Mutating a nanobody against S-adenosylmethionine decarboxylase

The target was S-adenosylmethionine decarboxylase from the Parcubacteria group.

Target sequence: MSHPLSFQDQWGKSAAIDLHDCEHDRVNNKELLENFVKEVIEVVNMQAHGPCHIDRFGAGNLEGYSAIQFIETSSITVHLDEVANRAYIDIFSCKDFDANVALEFCQKYFGAKTTKMTVLDR

Starting nanobody, numbered sequentially along the chain: EVQLVESGGGLVQPGGSLTLSCAASGSSISKGFMAWYRQAPGKKRELVAGITSSGFALYMDSVKGRFTISRDNAKNSVYLQMNSLRAEDTAVYYCAALDSRRRPVTYWGQGTLVTVSS

The predicted pose of the binder on its target:
């Protein structure tokens, strides 16, 4: 895809970040996930709105930690798949942010060997 | 208002080294993400390196292994050690600081010129 959509009609932006082949010890830890949320907010220049909600749920191979954080301009969600060593991060904001910087941080934080990102104009 | 003052730019030969410094001062001093950006003639400003308040460093691919970002939170300063400089590193380098304690705001320095030329 060689051309982005016009930002004149854009309300906001979403970055859906998929991380593969992550370091196991970084995707199975509640405290590391909580810290990830605090750090990614700095990286994307956002402001948290209220507490970060972290819980462990799912069935069988899908059980793992998830986080949701309201930000002043929308939300960040994280779902960790510790069986497959994958992480799925959604950053949705009506304020612009550098999705490529966010991707670099996410990859380094979870030690992912490969990544996929989709950026949506909203 | 936060003021950022860069220093350490100059002319250097390929393969050489420079250290850039950025000091933040003012009534509202950032505790958040600090970064170095650069802008070459005719190009858009791009992130070179950034560092979180806890010291987690990020680098663009072309500078990984050659540049090192660091910070001194007590002095509200950020540094960029640039080694193995190449002609394509020639640019004006800008310090940036994000203030996450209030409504997110990016503060920029005036820039310092780095020229890598034989």
């Amino acid at each position: 895809m060689s051309h982005p959509l016009s930002f004149q009609d854009q309300w906001g932006k979403s970055a859906a970040i998929d991380l593969h082949d992550c370091e196991h010890d970084r995707v199975n830890n509640k405290e590391l996930l909580e810290n990830f949320v605090k750090e990614v907010i700095e990286v994307v220049n956002m402001q948290a709105h209220g507490p970060c909600h972290i819980d462990r749920f799912g069935a069988g191979n899908l059980e793992g930690y998830s986080a949701i954080q309201f930000i002043e301009t929308s939300s960040i969600t994280v779902h960790l798949d510790e069986v497959a060593n994958r992480a799925y991060i959604d950053i949705f904001s009506c304020k612009d942010f550098d999705a490529n910087v966010a991707l670099e941080f996410c990859q380094k934080y979870f030690g992912a060997k490969t990544t996929k990102m989709t950026v949506l104009d909203r | 208002e936060v003021q950022l003052v860069e220093s350490g730019g100059g002319l250097v030969q390929p393969g050489g080294s420079l250290t850039l410094s950025c000091a933040a001062s003012g009534s509202s001093i950032s505790k958040g993400f600090m970064a170095w950006y650069r802008q070459a003639p005719g190009k858009k400003r791009e992130l070179v390196a950034g560092i979180t308040s806890s010291g987690f460093a990020l680098y663009m691919d072309s500078v990984k292994g050659r540049f090192t970002i660091s910070r001194d939170n007590a002095k509200n300063s950020v540094y960029l050690q640039m080694n193995s400089l190449r002609a394509e590193d020639t640019a004006v380098y800008y310090c940036a600081a994000l203030d996450s304690r209030r409504r997110p705001v990016t503060y920029w320095g005036q820039g310092t010129l780095v020229t890598v030329s034989s």

Every structure and every effect on binding described here was predicted by computation, and none was measured.

Step 1. The predicted effect of L58R was to reduce target engagement relative to the template, meaning the best design so far, here the starting nanobody. In the binder's CDR2, Leu58 had rested against Glu104 and Phe105 on a target helix. With arginine, the complex could not be modelled reliably. Despite the nearby glutamate, this spot seemed to prefer hydrophobic packing to a positive charge.

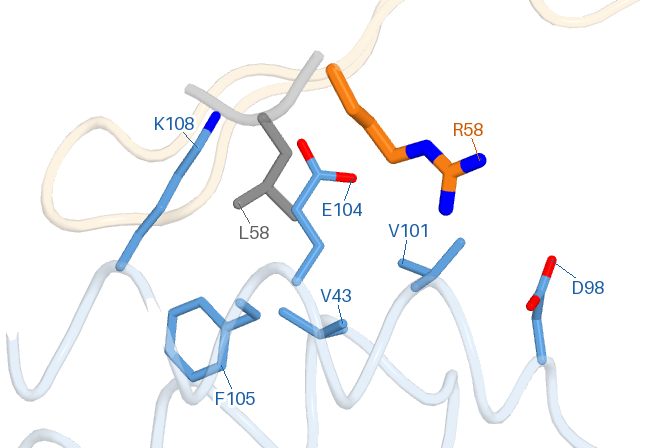
L58R near target Val101, Glu104, Phe105 and Lys108, with the old side chain gray, the new one orange and target residues blue. These views use one predicted model apiece and draw its polar contacts as dashes; the discussion ignores those that don't recur across predictions.

Step 2. When G32M was applied, contact with the target was expected to weaken. Gly32, in CDR1, had only grazed target Glu42, and the methionine variant gave no trustworthy bound structure. So faint an original contact did not explain the loss.

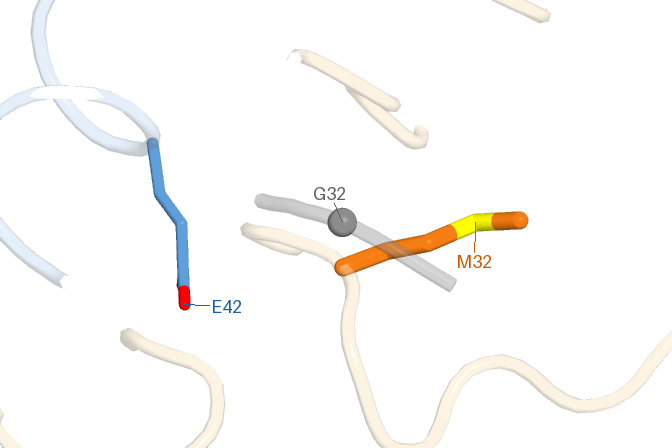
G32M beside target Glu42.

Step 3. The T52K variant showed far poorer predicted binding. Thr52 in CDR2 had made a hydrogen bond to target Glu39, whereas the lysine variant could not be placed with confidence. Lysine can pair with glutamate, but it was probably too long for a space that suited a short hydroxyl side chain.

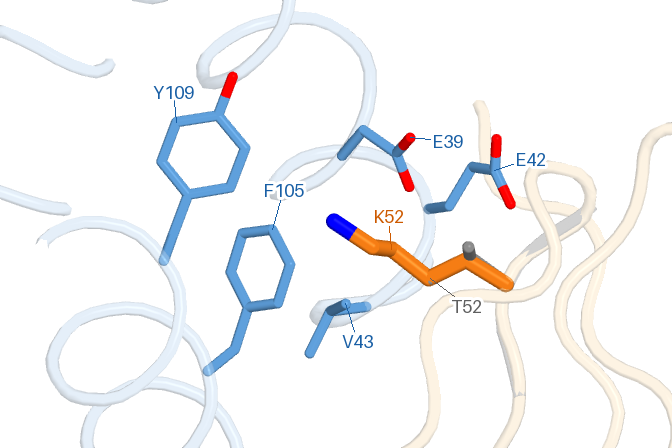
T52K laid onto the template's pose, with target Glu39, Glu42 and Phe105.

Step 4. The S100E variant was predicted to bind the target less strongly than the template. Ser100 in CDR3 had brushed Met46 and Gln47 in a target loop, and with glutamate the binding geometry became uncertain. An added negative charge may have been unwelcome near target Glu42 and the neighbouring backbone carbonyls.

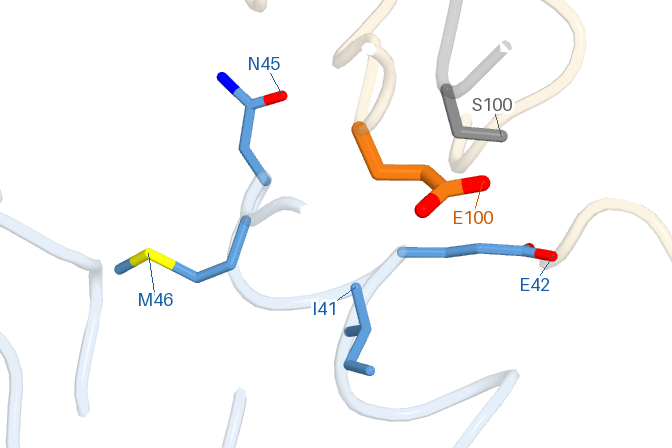
S100E with target Ile41, Glu42, Asn45 and Met46.

Step 5. The effect of F33L was a drop in computed engagement relative to the template. The ring of Phe33, in CDR1, had lain against target Glu42 and Val43, and no dependable arrangement emerged with leucine. Hydrophobic character alone was apparently insufficient, perhaps because the broad, flat ring covered this helix better.

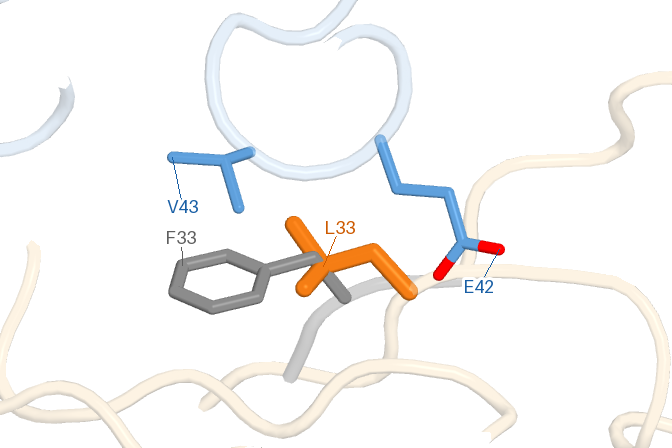
F33L with target Glu42 and Val43.

Step 6. With P104M applied, the hold on the target was expected to stay about the same. Pro104 in CDR3 had leaned on target Asn45. Methionine kept that contact, reached target Met46, Gln47, Thr73 and Lys95, and added a backbone hydrogen bond to Lys95. The cost of ordering a flexible side chain may have offset these additions, and the template kept its proline.

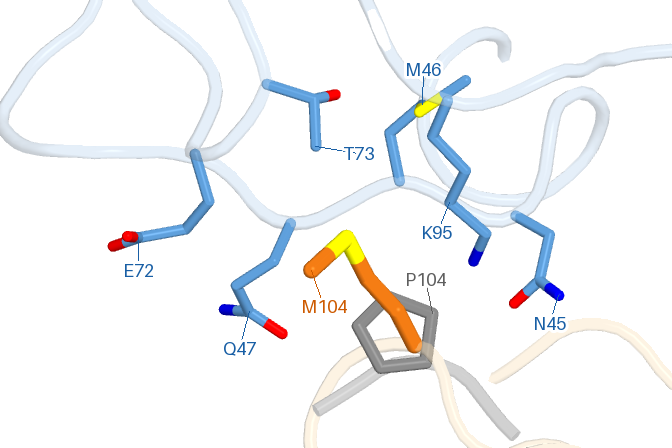
P104M among target Asn45, Met46, Gln47, Thr73 and Lys95.

Step 7. The F56D variant showed much poorer modelled binding. Phe56 in CDR2 had nestled against target Phe105, Lys108 and Tyr109, while aspartate left no convincing complex. Two aromatic rings and the hydrocarbon stem of a lysine make a largely nonpolar surface, where burying a carboxylate was probably costly.

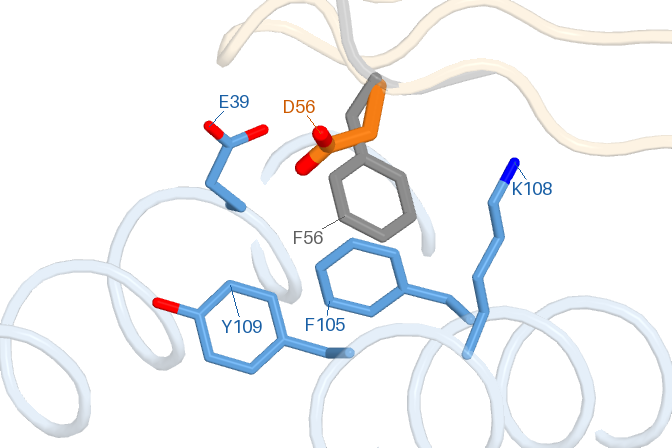
F56D laid onto the template's pose, with target Phe105, Lys108 and Tyr109.

Step 8. Assessed for binding, the P104G variant was predicted to hold the target about as strongly as the template. Glycine lost most of the proline's contact with target Asn45, but binder Arg103 gained packing and a salt bridge with target Glu72. One change may have balanced the other, and the mutation was not kept.

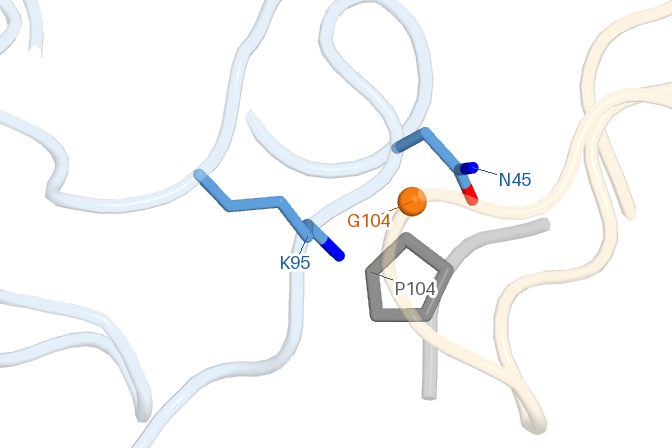
P104G near target Asn45 and Lys95, with the template laid onto the variant's pose.

Step 9. The predicted effect of S100N was improved engagement relative to the template. Where serine had hardly reached the target loop, asparagine lay against Met46 and hydrogen-bonded to its backbone. Binder Arg101 also gained a backbone hydrogen bond to target Gln47. A neutral amide reaches farther than serine and, unlike glutamate, can donate hydrogen bonds, which plausibly suited this stretch of backbone. This variant became the template.

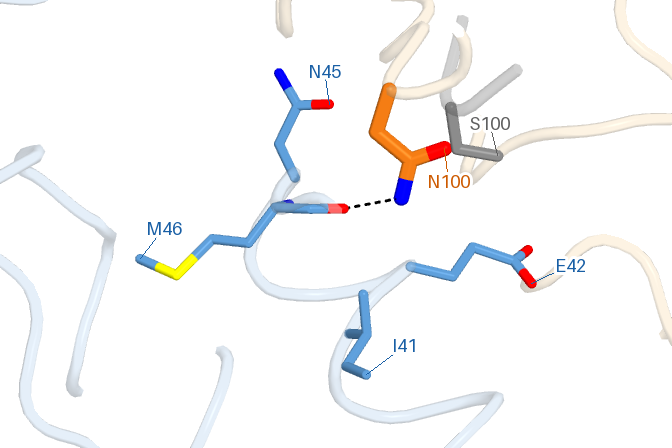
S100N with target Ile41, Glu42, Asn45 and Met46.

Step 10. When T52K was applied to the new template, contact with the target was expected to weaken sharply. Binder Thr52 had both packed against and hydrogen-bonded to target Glu39, and lysine again yielded no reliable structure. The change in CDR3 had evidently not made this CDR2 position more tolerant of lysine.

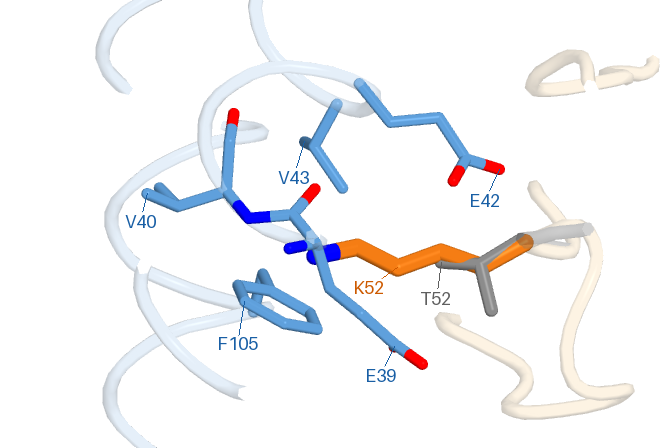
T52K laid onto the template's pose, with target Glu39, Val40, Val43 and Phe105.

Step 11. The L58F variant showed far better predicted binding. In this template, binder Leu58 had packed only against target Phe105, whereas phenylalanine touched Val43, Val101, Glu104, Phe105 and Lys108. The larger ring probably filled a mostly nonpolar hollow between two target helices. The salt bridge from binder Lys64 to target Glu104 disappeared, as did the contact of binder Pro104 with target Met46. L58F was carried forward alongside S100N.

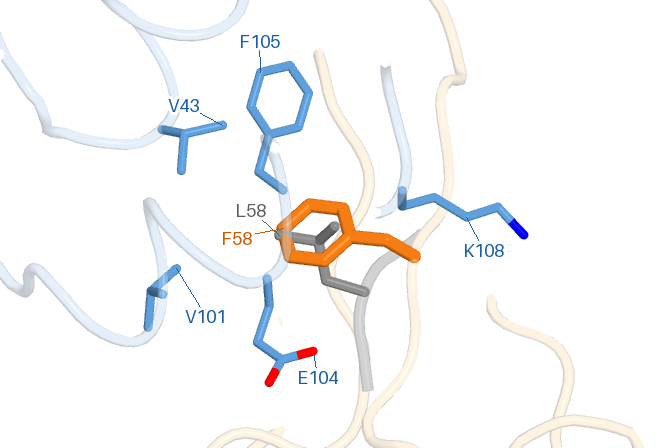
L58F among target Val43, Val101, Glu104, Phe105 and Lys108.

Step 12. The variant combining G32M, S54G, F56V and V105T was predicted to bind more strongly than the template. In CDR2, Gly54 used a backbone hydrogen bond to keep serine's link to target Glu39, and Val56 retained target Phe105 and Tyr109 but not Lys108. Met32 in CDR1 and Thr105 in CDR3, like their predecessors, only skimmed target Glu42 and Asn45, respectively. In the framework, Met60 now met target Val101 and Lys64 regained its salt bridge. Binder Asn100 traded packing against target Asn45 and Met46 for a hydrogen bond to the Ile41 backbone, and binder Arg101 lost its bond to target Gln47. All four mutations entered the template, but none could be credited individually, and G32M alone had been unfavorable earlier.

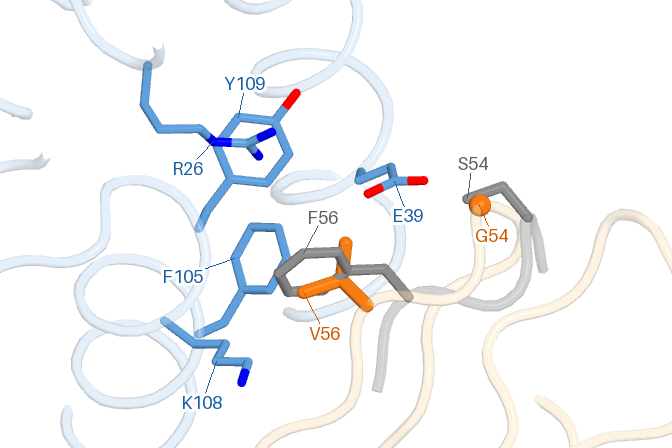
F56V and S54G with target Glu39, Phe105, Lys108 and Tyr109.

Step 13. R103S left computed target engagement comparable to the template's. Arginine and serine alike made only glancing contact with target Gln47, so this CDR3 side chain probably contributed little. The template stayed as it was.

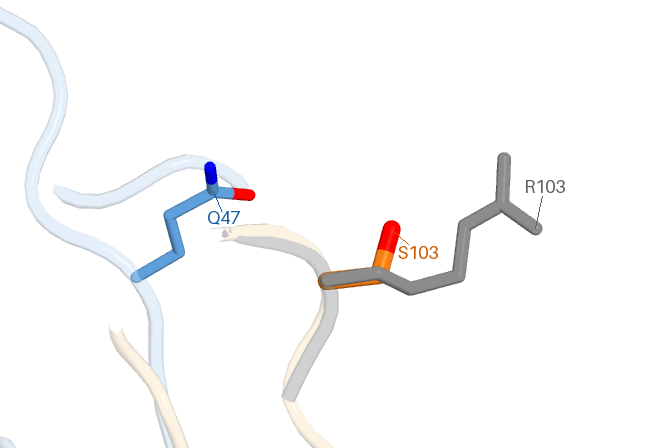
R103S beside target Gln47.

Step 14. When F33Y, G54K, V56D and P104T were applied together, contact with the target was expected to weaken greatly. The replaced binder residues had engaged both target helices and the loop from Asn45 to Gln47, and the variant had no credible placement. Aspartate at binder position 56 was a reasonable suspect after step 7, although its share could not be separated from the others.

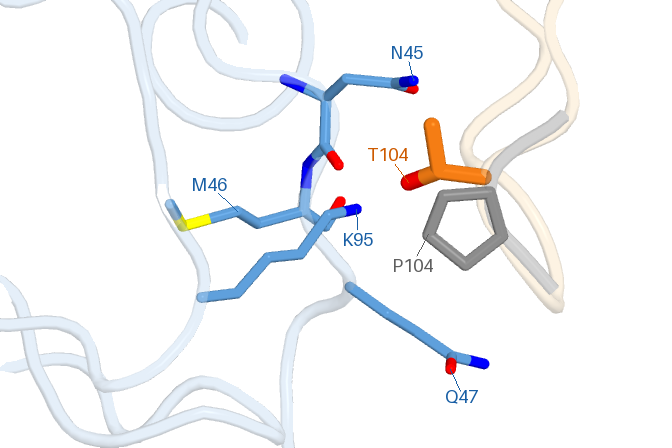
P104T laid onto the template's pose, with target Asn45, Met46, Gln47 and Lys95.

Step 15. The P104G variant of the current template showed poorer predicted binding. By now binder Pro104 lay against target Asn45, Met46 and Gln47, whereas glycine scarcely reached Asn45 and Lys95. Binder Asn100 gained contact with target Asn45 but lost Ile41 and Glu42, and binder Arg102 lost a backbone hydrogen bond to target Gln47. The same mutation had been roughly neutral in step 8, suggesting that proline mattered more once CDR3 had settled along the target loop.

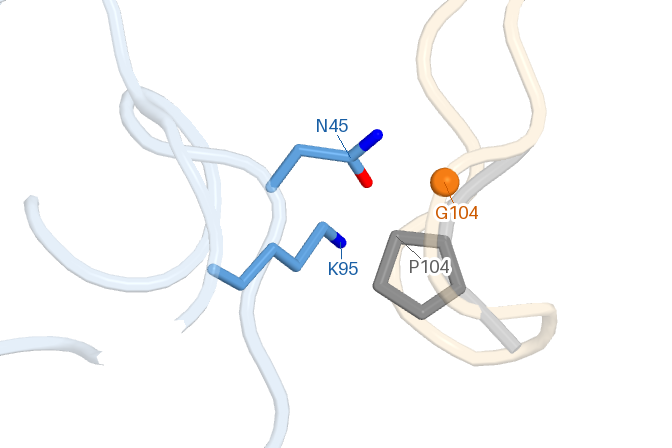
P104G beside target Asn45 and Lys95, with the template overlaid on the variant's pose.

Step 16. The F58L variant was predicted to bind far less strongly than the template. Leucine still touched target Val43, Glu104 and Phe105, but no longer reached Val101 or Lys108. Binder Gly54, Val56 and Met60 lost their respective contacts with target Glu39, Tyr109 and Val101. New contacts from binder Val56 and Ala57 to target Lys108, and from binder Tyr59 to target Glu104, did not compensate. This reversal of step 11 supported the inference that the aromatic ring anchored the interface.

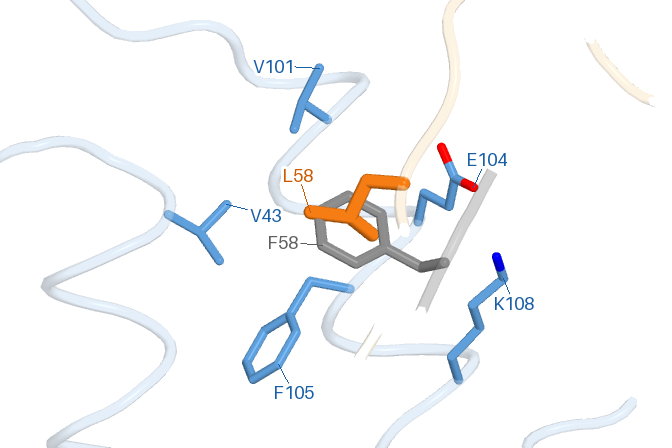
F58L among target Val43, Val101, Glu104, Phe105 and Lys108.

Step 17. The joint effect of T52I, S53N, N100D and P104A was a large reduction in predicted engagement. Binder Thr52 and Ser53 had hydrogen-bonded to target Glu39 and Glu42, binder Asn100 to the target backbone at Ile41 and Met46, and binder Pro104 had rested on the target loop. The variant could not be positioned with any certainty. Losing the hydrogen-bond donors at positions 52 and 100 was a plausible cause, but no single mutation was isolated.

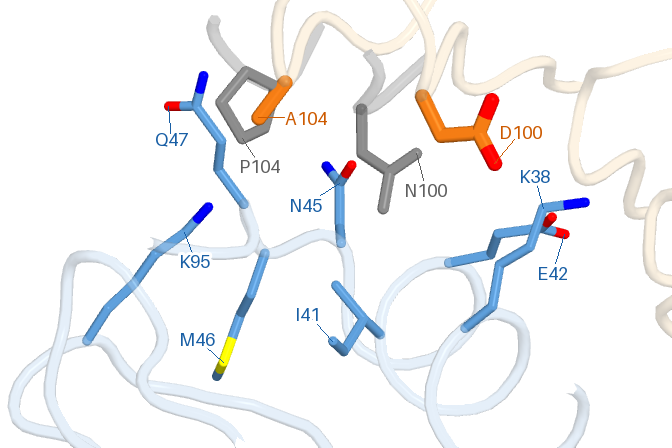
N100D and P104A laid onto the template's pose, with target Ile41, Glu42, Asn45, Met46 and Gln47.

The best design overall was the template from step 12, which carried G32M, S54G, F56V, L58F, S100N and V105T. Its interface was modelled with confidence, and it was predicted to bind far better than the starting nanobody.

Final sequence: EVQLVESGGGLVQPGGSLTLSCAASGSSISKMFMAWYRQAPGKKRELVAGITSGGVAFYMDSVKGRFTISRDNAKNSVYLQMNSLRAEDTAVYYCAALDNRRRPTTYWGQGTLVTVSS

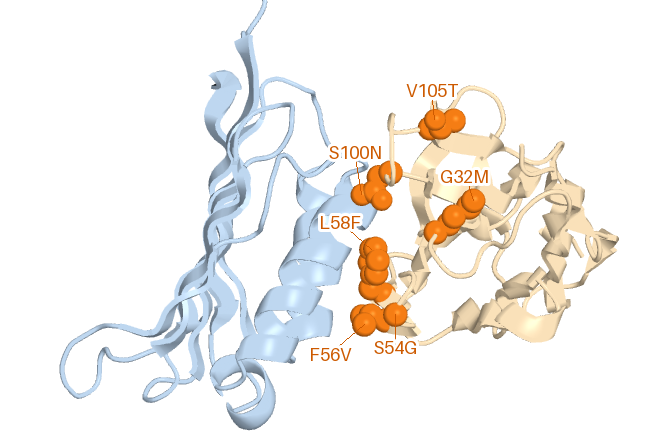
The final complex, with the target pale blue, the binder pale orange and the side chains that differ from the start as orange spheres.

The predictions favored, above all, phenylalanine at binder position 58, spanning target Val43 and the helix face from Val101 to Lys108. Around it they favored nonpolar packing, with Phe33 against target Glu42 and Val43, and valine or phenylalanine at position 56 against target Phe105 and Tyr109. Framework Leu47 and Met60 covered target Val101, while binder Lys64 paired with target Glu104.

For the polar contacts, the predictions favored small hydrogen-bonding residues at binder positions 52 to 54, facing target Glu39 and Glu42. In CDR3, they favored a neutral amide at position 100 to bond with the target backbone and, in the final context, proline at 104 against the target loop. Binder Leu98 and Thr106 also met that loop at Asn45, and position 103 tolerated serine.

The changes to avoid, by these predictions, were charges at close-fitting binder positions: lysine at 52, aspartate at 56, arginine at 58 and glutamate at 100. An opposite charge nearby on the target was not enough to justify them. Replacing the ring at 33 or 58 with leucine was also disfavored, which suggested that side-chain shape mattered as well as hydrophobicity.